# Mutating a minibinder against a YncE family protein

The target was a YncE family protein from the Bacillus cereus group.

Target sequence: GVAITPDGSFAYVTNVFSNNVSVIDTSTNTVIATIIGGDTPVGLAITSDGNFVYVVNQNSNNVSVIDTSANTVVVTVPVGSFPFGVAITPDGSFAYV

Starting minibinder sequence: GLNSENAPRYEFASEAAADAFEEALRRLGIPFERETDRNRVTSPSSPERPVSLRPSRDKARRRISYEVRDADGRRATRSFPAPAQ

A model of the two together, with the target as the first chain:
């Protein structure tokens, strides 16, 4: 999965087999950070204000919440049987799929 | 069986983040358990009273807020300093 910040500055890419997330500076096309995720990071979404990325960890049954200013996981939130994705509504609400 | 064994587990990267979540749970009257041997892990212990956590960044961009909502629609918000980078 891939999510791009609203201002286009960074791309967040899940690496399913490496269990991490790469942060790519879109102006240089280089990886500037690698964030350790949970088991099997698949779906991801970024909030409309660009402040958080939500990463679904399929085999951990949780969601990592990444603070985009520090590129660190600030909390891992449990979910039920969460298959593959997360969507963020325009009002900032979340739906796990 | 022991229902606390299936309690949802929230894992925080910092003590300040975990403390904010726990204080919000305390304000809502939701009991919780801690694991002190690992990353800060907090497990709300009322399985029929699920909670949700919505993070936000306040105006200074150096603070993160957690809004915790319970099943009855009650909410509590606590903030903590964001990591500097």

All structures and changes in binding described here were computed, not measured.

## The strand pairing and its hydrophobic neighbors

The starting design was the template for the first mutant, Glu11→Asp with Tyr66→Arg. Glu11, in the binder's first strand, made a backbone hydrogen bond with target Thr76, while Tyr66, in the fourth, lay against target Val75 and hydrogen-bonded to the Val74 backbone. The pair was strongly disfavored by the calculation, and no reliable complex emerged. A charge beside the valines or aspartate's poor fit to strands could have been responsible.

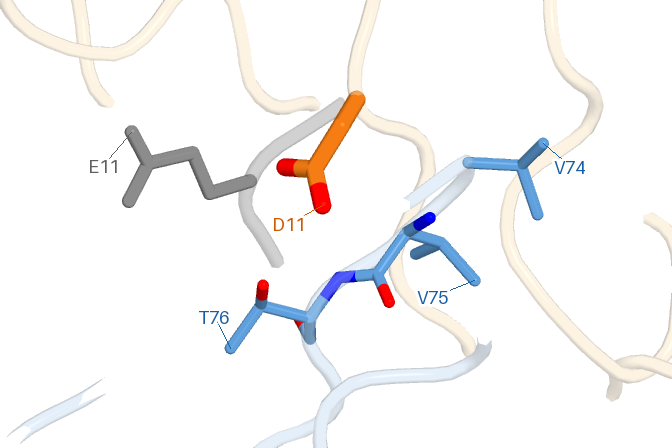
Glu11→Asp near target Val74, Val75 and Thr76, overlaid on the template's pose, with the old side chain gray, the new one orange and target residues blue. Here and below, any dashes link polar atoms that lie close in one sampled model; the description keeps to bonds found in a majority of the models.

Ala13→Gln came with Pro55→Lys. Ala13, in a binder loop, met target Val74 through packing and a backbone hydrogen bond; Pro55, in the third strand, rested on target Phe52 and Tyr54. This mutant was predicted to bind far worse and could not be placed with confidence. Both mutations brought long polar side chains to hydrophobic contacts, so either might have been costly.

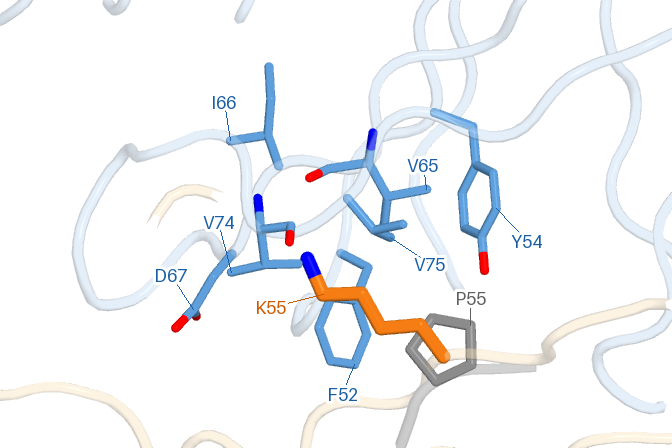
Pro55→Lys overlaid on the template's pose, near target Phe52, Tyr54 and Val65.

## The polar patch at target Asp67

Glu11→Thr, at the backbone pairing with target Thr76, was combined with Arg57→Tyr. From the third strand, Arg57 formed a salt bridge with target Asp67, hydrogen-bonded to Asn51 and touched Ser69. The modelled interaction got weaker. Thr11 kept the pairing, and Tyr57 reached target Asn51, Phe52 and Ser69, but a neutral ring could not replace the salt bridge, the likeliest loss.

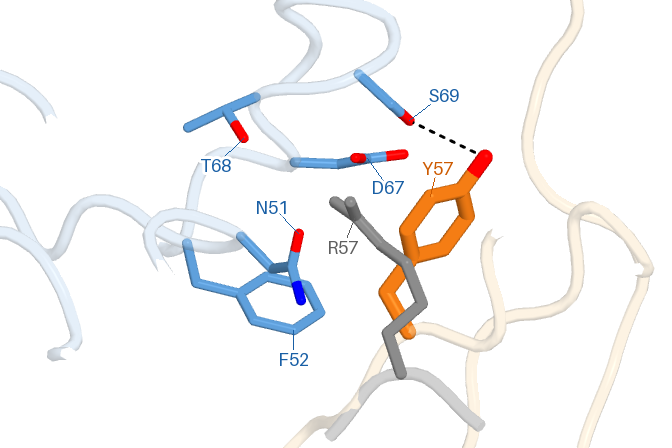
Arg57→Tyr among target Asn51, Phe52, Asp67 and Ser69.

Arg57→Lys alone offered target Asp67 a different positive group. It was favored by the calculation and became the template. Lys57 retained the salt bridge, lay against target Asn51 and Phe52, and hydrogen-bonded to Ser69. Its compact amine may have suited this patch better than the broad guanidinium.

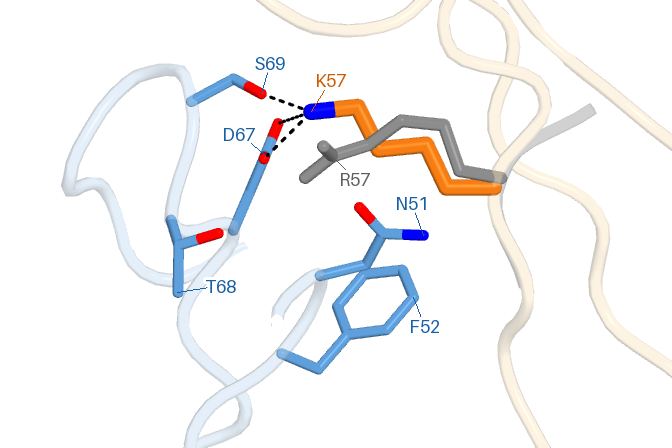
Arg57→Lys beside target Asn51, Phe52, Asp67 and Ser69.

Lys57→Arg then returned arginine to that salt bridge, together with Thr36→Val in a binder loop that had no persistent target contact. The result was inferior by the score. Val36 stayed out of the interface, while Arg57 hydrogen-bonded to target Asn51, Thr68 and Ser69. The richer network did not explain the decline, which nevertheless agreed with the earlier preference for lysine.

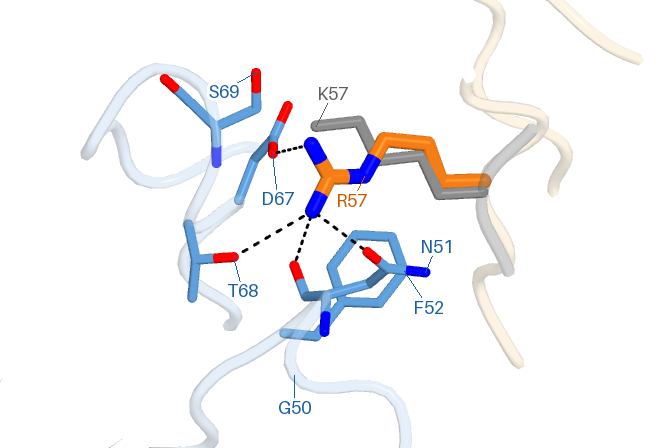
Lys57→Arg with target Asn51, Asp67, Thr68 and Ser69.

## Along the target's strands

Glu11→Arg reversed the charge of the residue paired with target Thr76. Predicted binding was about the same, and the template kept glutamate. The backbone hydrogen bond survived, although binder Pro55 slipped off target Tyr54. Position 11 apparently worked through its main chain, with little regard for charge.

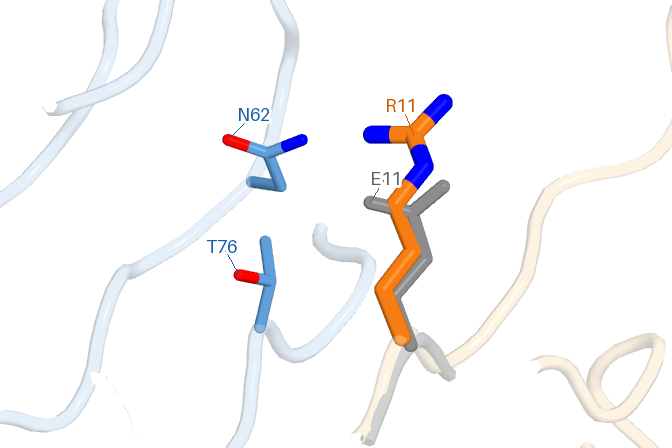
Glu11→Arg near target Asn62 and Thr76.

Glu11→Lys, at the same pairing, was joined by Tyr66→Asn, which replaced the ring lying on target Val75. The modelled interaction became much weaker, with no dependable binding geometry. Since position 11 had tolerated a positive charge, suspicion fell mainly on asparagine, a small polar substitute for an aromatic surface.

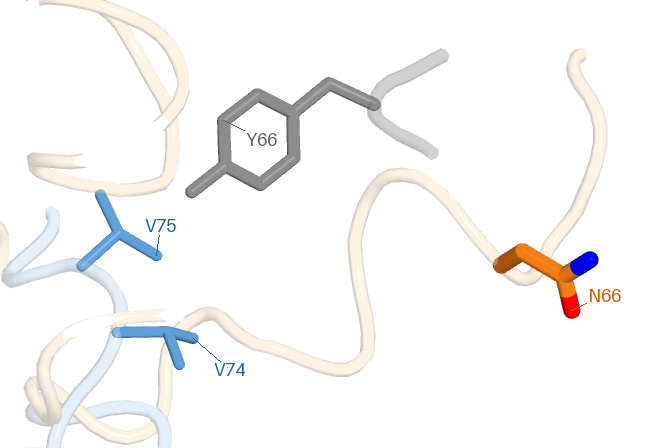
Tyr66→Asn overlaid on the template's pose, beside target Val74 and Val75.

Arg54→Ala and Ile64→Ala shortened side chains in the binder's third and fourth strands. Arg54 had hydrogen-bonded to the backbone of target Asp91 and touched Gly92; Ile64 had sat against target Phe52 and Asp67. The calculation heavily disfavored this mutant and found no convincing complex. Lost hydrophobic bulk over target Phe52 was a plausible cause, though neither truncation was tested alone.

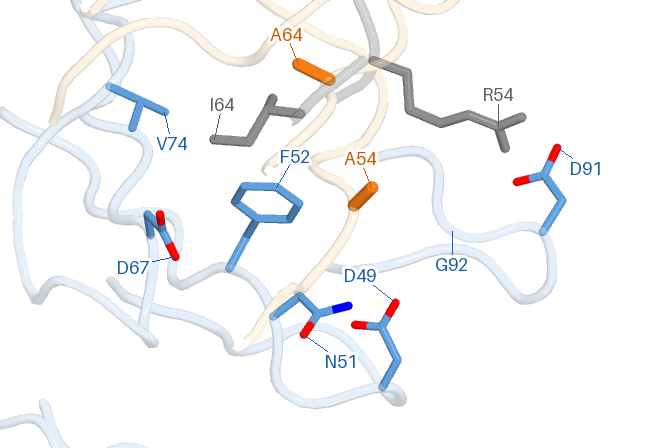
Arg54→Ala and Ile64→Ala overlaid on the template's pose, near target Phe52, Asp67, Asp91 and Gly92.

Next, Pro55→Glu altered the contact with target Phe52 and Tyr54, while Ala84→Val enlarged a binder tail residue that only grazed target Ala70. Binding was predicted to be far worse, and the binder's placement was uncertain. As with lysine at position 55, a charge probably sat poorly on the aromatic patch, but again a second mutation clouded the cause.

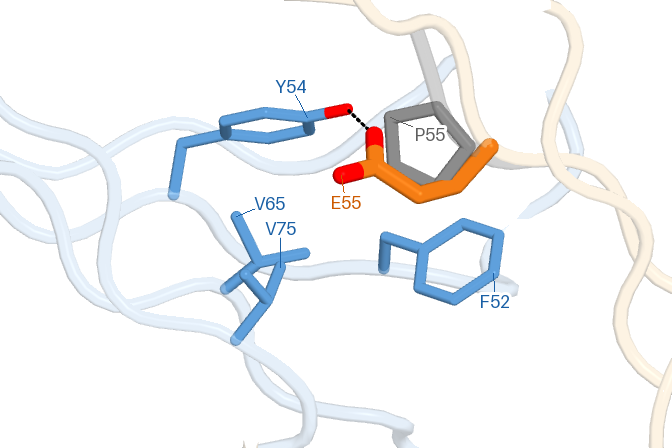
Pro55→Glu with target Phe52, Tyr54, Val65 and Val75.

Phe12→Tyr added a hydroxyl to the first-strand ring resting on target Val75, and Pro83→Leu changed a tail residue touching target Ala70 and Val74. Together they were far inferior by the score, leaving no trustworthy model of the contacts. Burying the hydroxyl or loosening the tail could each have accounted for this.

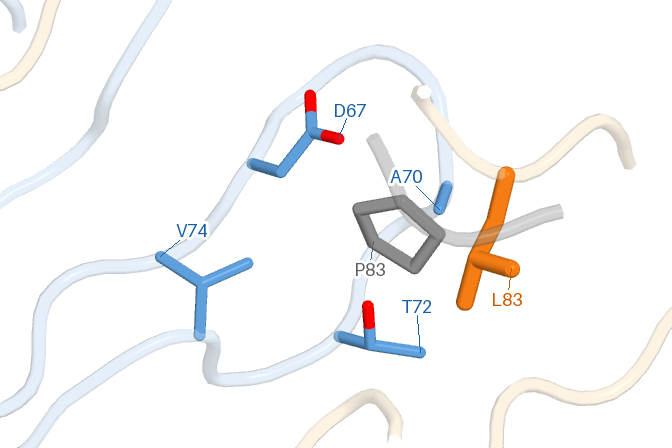
Binder Pro83→Leu near target Ala70, Thr72 and Val74.

## Around target Val74 and Phe52

Ala13→Gly removed the methyl group beside target Val74, and Ser56→Lys lengthened a third-strand residue that just brushed target Phe52. The modelled interaction got stronger, so both entered the template. Gly13 kept the backbone hydrogen bond without the packing, Lys56 remained marginal, and binder Pro55 lost touch with target Tyr54. These contacts did not explain the gain; perhaps glycine eased the backbone at the end of the pairing.

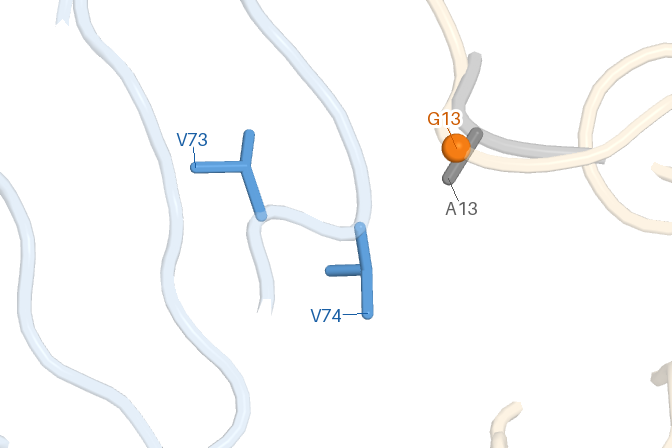
Ala13→Gly beside target Val73 and Val74.

Arg54→Pro changed a residue that had no lasting target contact in this template. The mutant was predicted to bind much worse, and its docking was unreliable. Proline lacks an amide hydrogen and restricts the backbone, so it may have distorted the binder strand carrying Pro55 and Lys57.

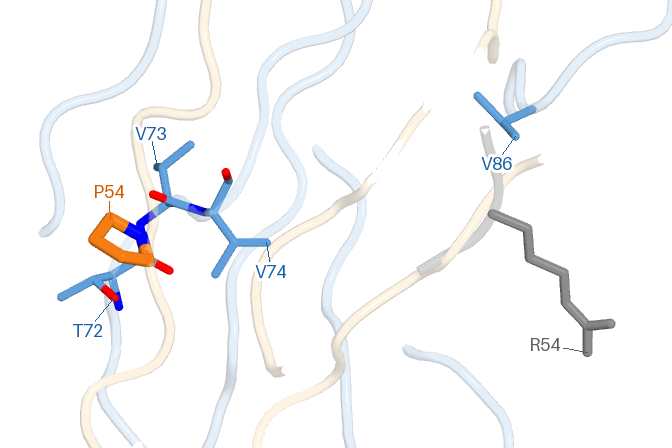
Arg54→Pro overlaid on the template's pose, with target Thr72, Val73, Val74 and Val86.

Ile64→His put a polar ring where isoleucine had met target Phe52 and Asp67. It was sharply disfavored by the calculation. His64 still touched Asp67 but no longer Phe52, and binder Gln85 lost its hydrogen bond to the backbone of target Ser69. This single mutation supported the idea that position 64 needed to supply hydrophobic packing.

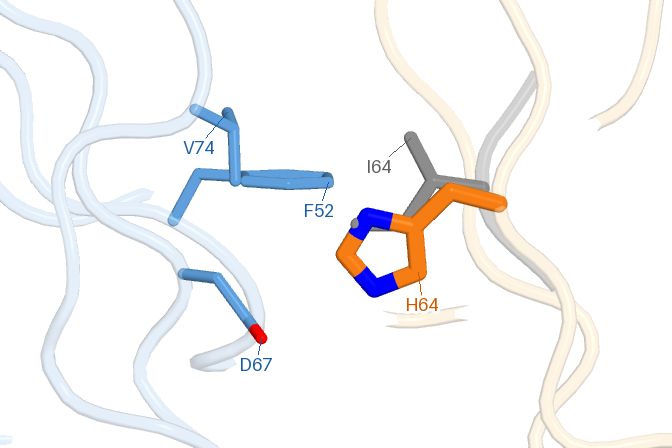
Ile64→His among target Phe52, Asp67 and Val74.

Glu11→Thr, opposite target Thr76, was then paired with Tyr66→Phe. Tyr66 had lain on target Val75 and hydrogen-bonded to the Val74 backbone. This mutant was superior by the score and became the template. Thr11 preserved the pairing, Phe66 covered both valines, binder Phe80 reached target Val74, and binder Pro55 regained target Tyr54. Dropping the hydroxyl may have allowed closer hydrophobic packing, while threonine's preference for strands could also have helped.

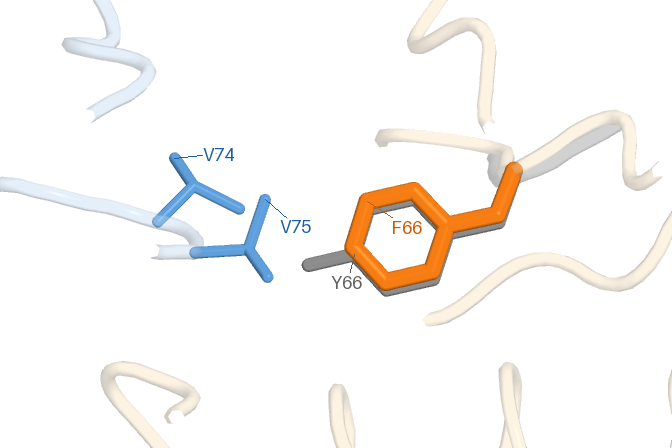
Tyr66→Phe against target Val74 and Val75.

## The rims and the core between them

Pro8→Glu placed a charge in the binder loop that leaned on target Pro78. The calculation was essentially indifferent, and the template stayed as it was. Glu8 touched the same residue, suggesting that this peripheral contact did not require a proline ring.

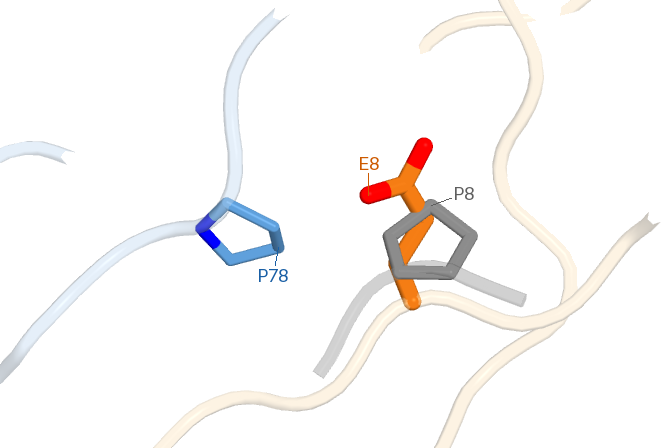
Pro8→Glu beside target Pro78.

Tyr10→Leu was combined with Pro55→Met. Tyr10, in the first strand, covered target Val77 and Pro78, and Pro55 now contacted target Phe52, Tyr54 and Val65. The pair was computed to be unfavorable. The binder shifted: Leu10 added target Val75 and Tyr96, Met55 traded target Tyr54 for Val75 and Phe94, and binder Leu53 paired with the Phe94 backbone. Meanwhile, binder Phe66 left target Val75 and binder Phe80 left Val74. The new contacts apparently did not repay the disturbed core.

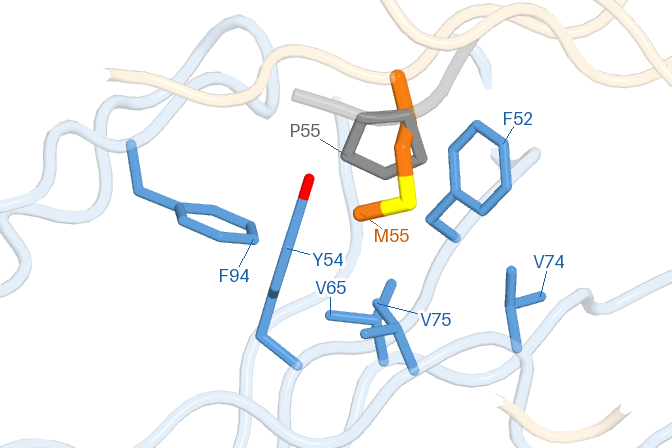
Pro55→Met among target Phe52, Val65, Val75 and Phe94.

Pro8→Glu, at the contact with target Pro78, reappeared with Pro44→Ala, at a second-strand position that did not consistently reach the target. Predicted binding hardly moved, and neither mutation was kept. Glu8 again met Pro78 and Ala44 stayed clear of the interface, so neither binder proline seemed essential.

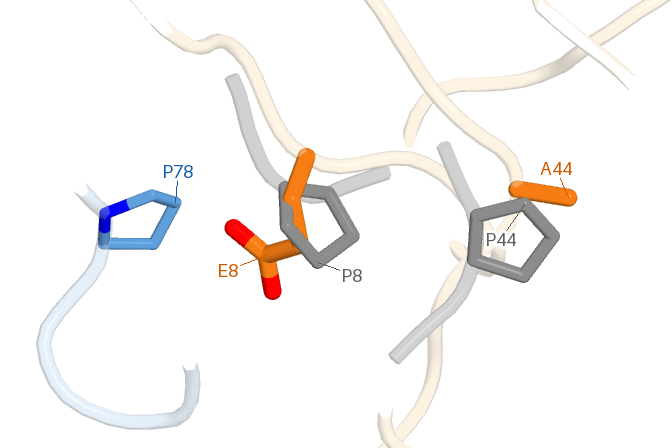
Pro8→Glu and Pro44→Ala, shown with target Pro78.

Gly13→Ala and Lys57→Arg restored the starting residues at the backbone bond to target Val74 and the salt bridge to target Asp67. The modelled interaction weakened. Arg57 kept the bridge, and binder Ala13 and Pro83 settled against Val74, but binder Phe66 and Phe80 lost contact with it. The methyl group may have displaced those rings, although arginine's earlier disadvantage could have been enough.

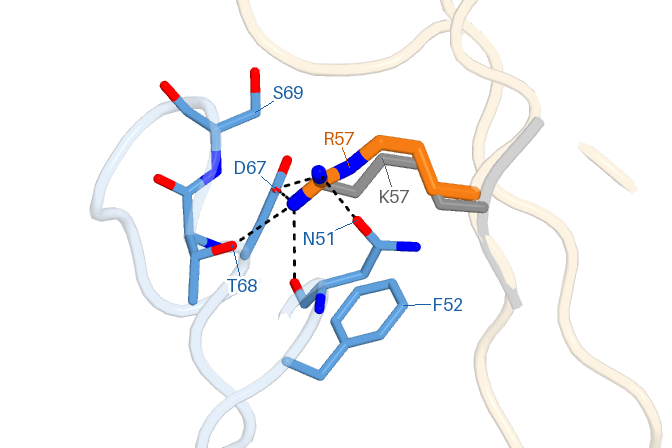
Lys57→Arg near target Asn51, Phe52, Asp67 and Thr68.

Arg54→Glu reversed the charge of a residue that, in this template, formed a salt bridge with target Asp91. The mutant was about level by the score and was not carried forward. Glu54 lay against target Pro83 instead, and binder Pro55 lost target Tyr54. That salt bridge, absent from earlier templates, probably contributed little.

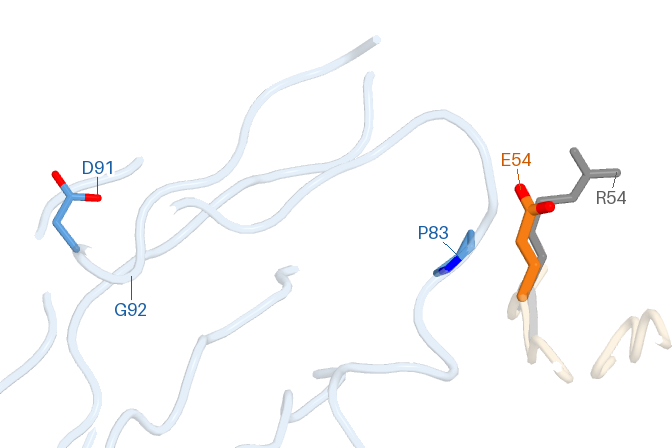
Arg54→Glu with target Pro83, Asp91 and Gly92.

## The whole interface

The best design carried Glu11→Thr, Ala13→Gly, Ser56→Lys, Arg57→Lys and Tyr66→Phe. It was predicted to bind far better than the starting design, with a confidently modelled interface.

Final sequence: GLNSENAPRYTFGSEAAADAFEEALRRLGIPFERETDRNRVTSPSSPERPVSLRPKKDKARRRISFEVRDADGRRATRSFPAPAQ

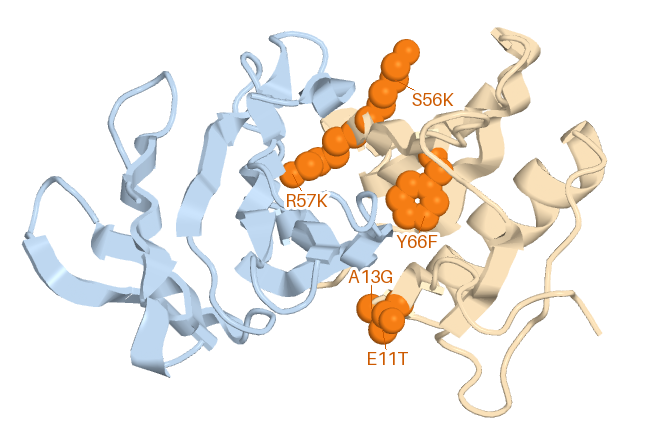
The final complex, with the target pale blue, the binder pale orange and side chains that differ from the start as orange spheres.

The predictions favored a binder that paired its backbone with target Val74 and Thr76 and covered the adjoining hydrophobic surface. Binder position 11 accepted glutamate, arginine or threonine. Glycine at 13 and phenylalanine at 66 each belonged to a favored pair, though neither was isolated. In the best model, binder Phe12, Phe66 and Phe80 gathered around target Val74 and Val75, Tyr10 covered target Val77 and Pro78, and Pro55 and Ile64 met target Phe52. At position 57, the calculation preferred lysine to arginine as the partner for target Asp67.

Binder positions 8 and 44 tolerated the changes tried, and 54 accepted either charge. The predictions argued directly against proline at 54 and histidine at 64 and, less certainly because the mutations came in pairs, against a charge at 55 or a nonaromatic polar residue at 66. Overall, they favored keeping the backbone pairing, the hydrophobic core and the lysine salt bridge intact over collecting extra contacts around them.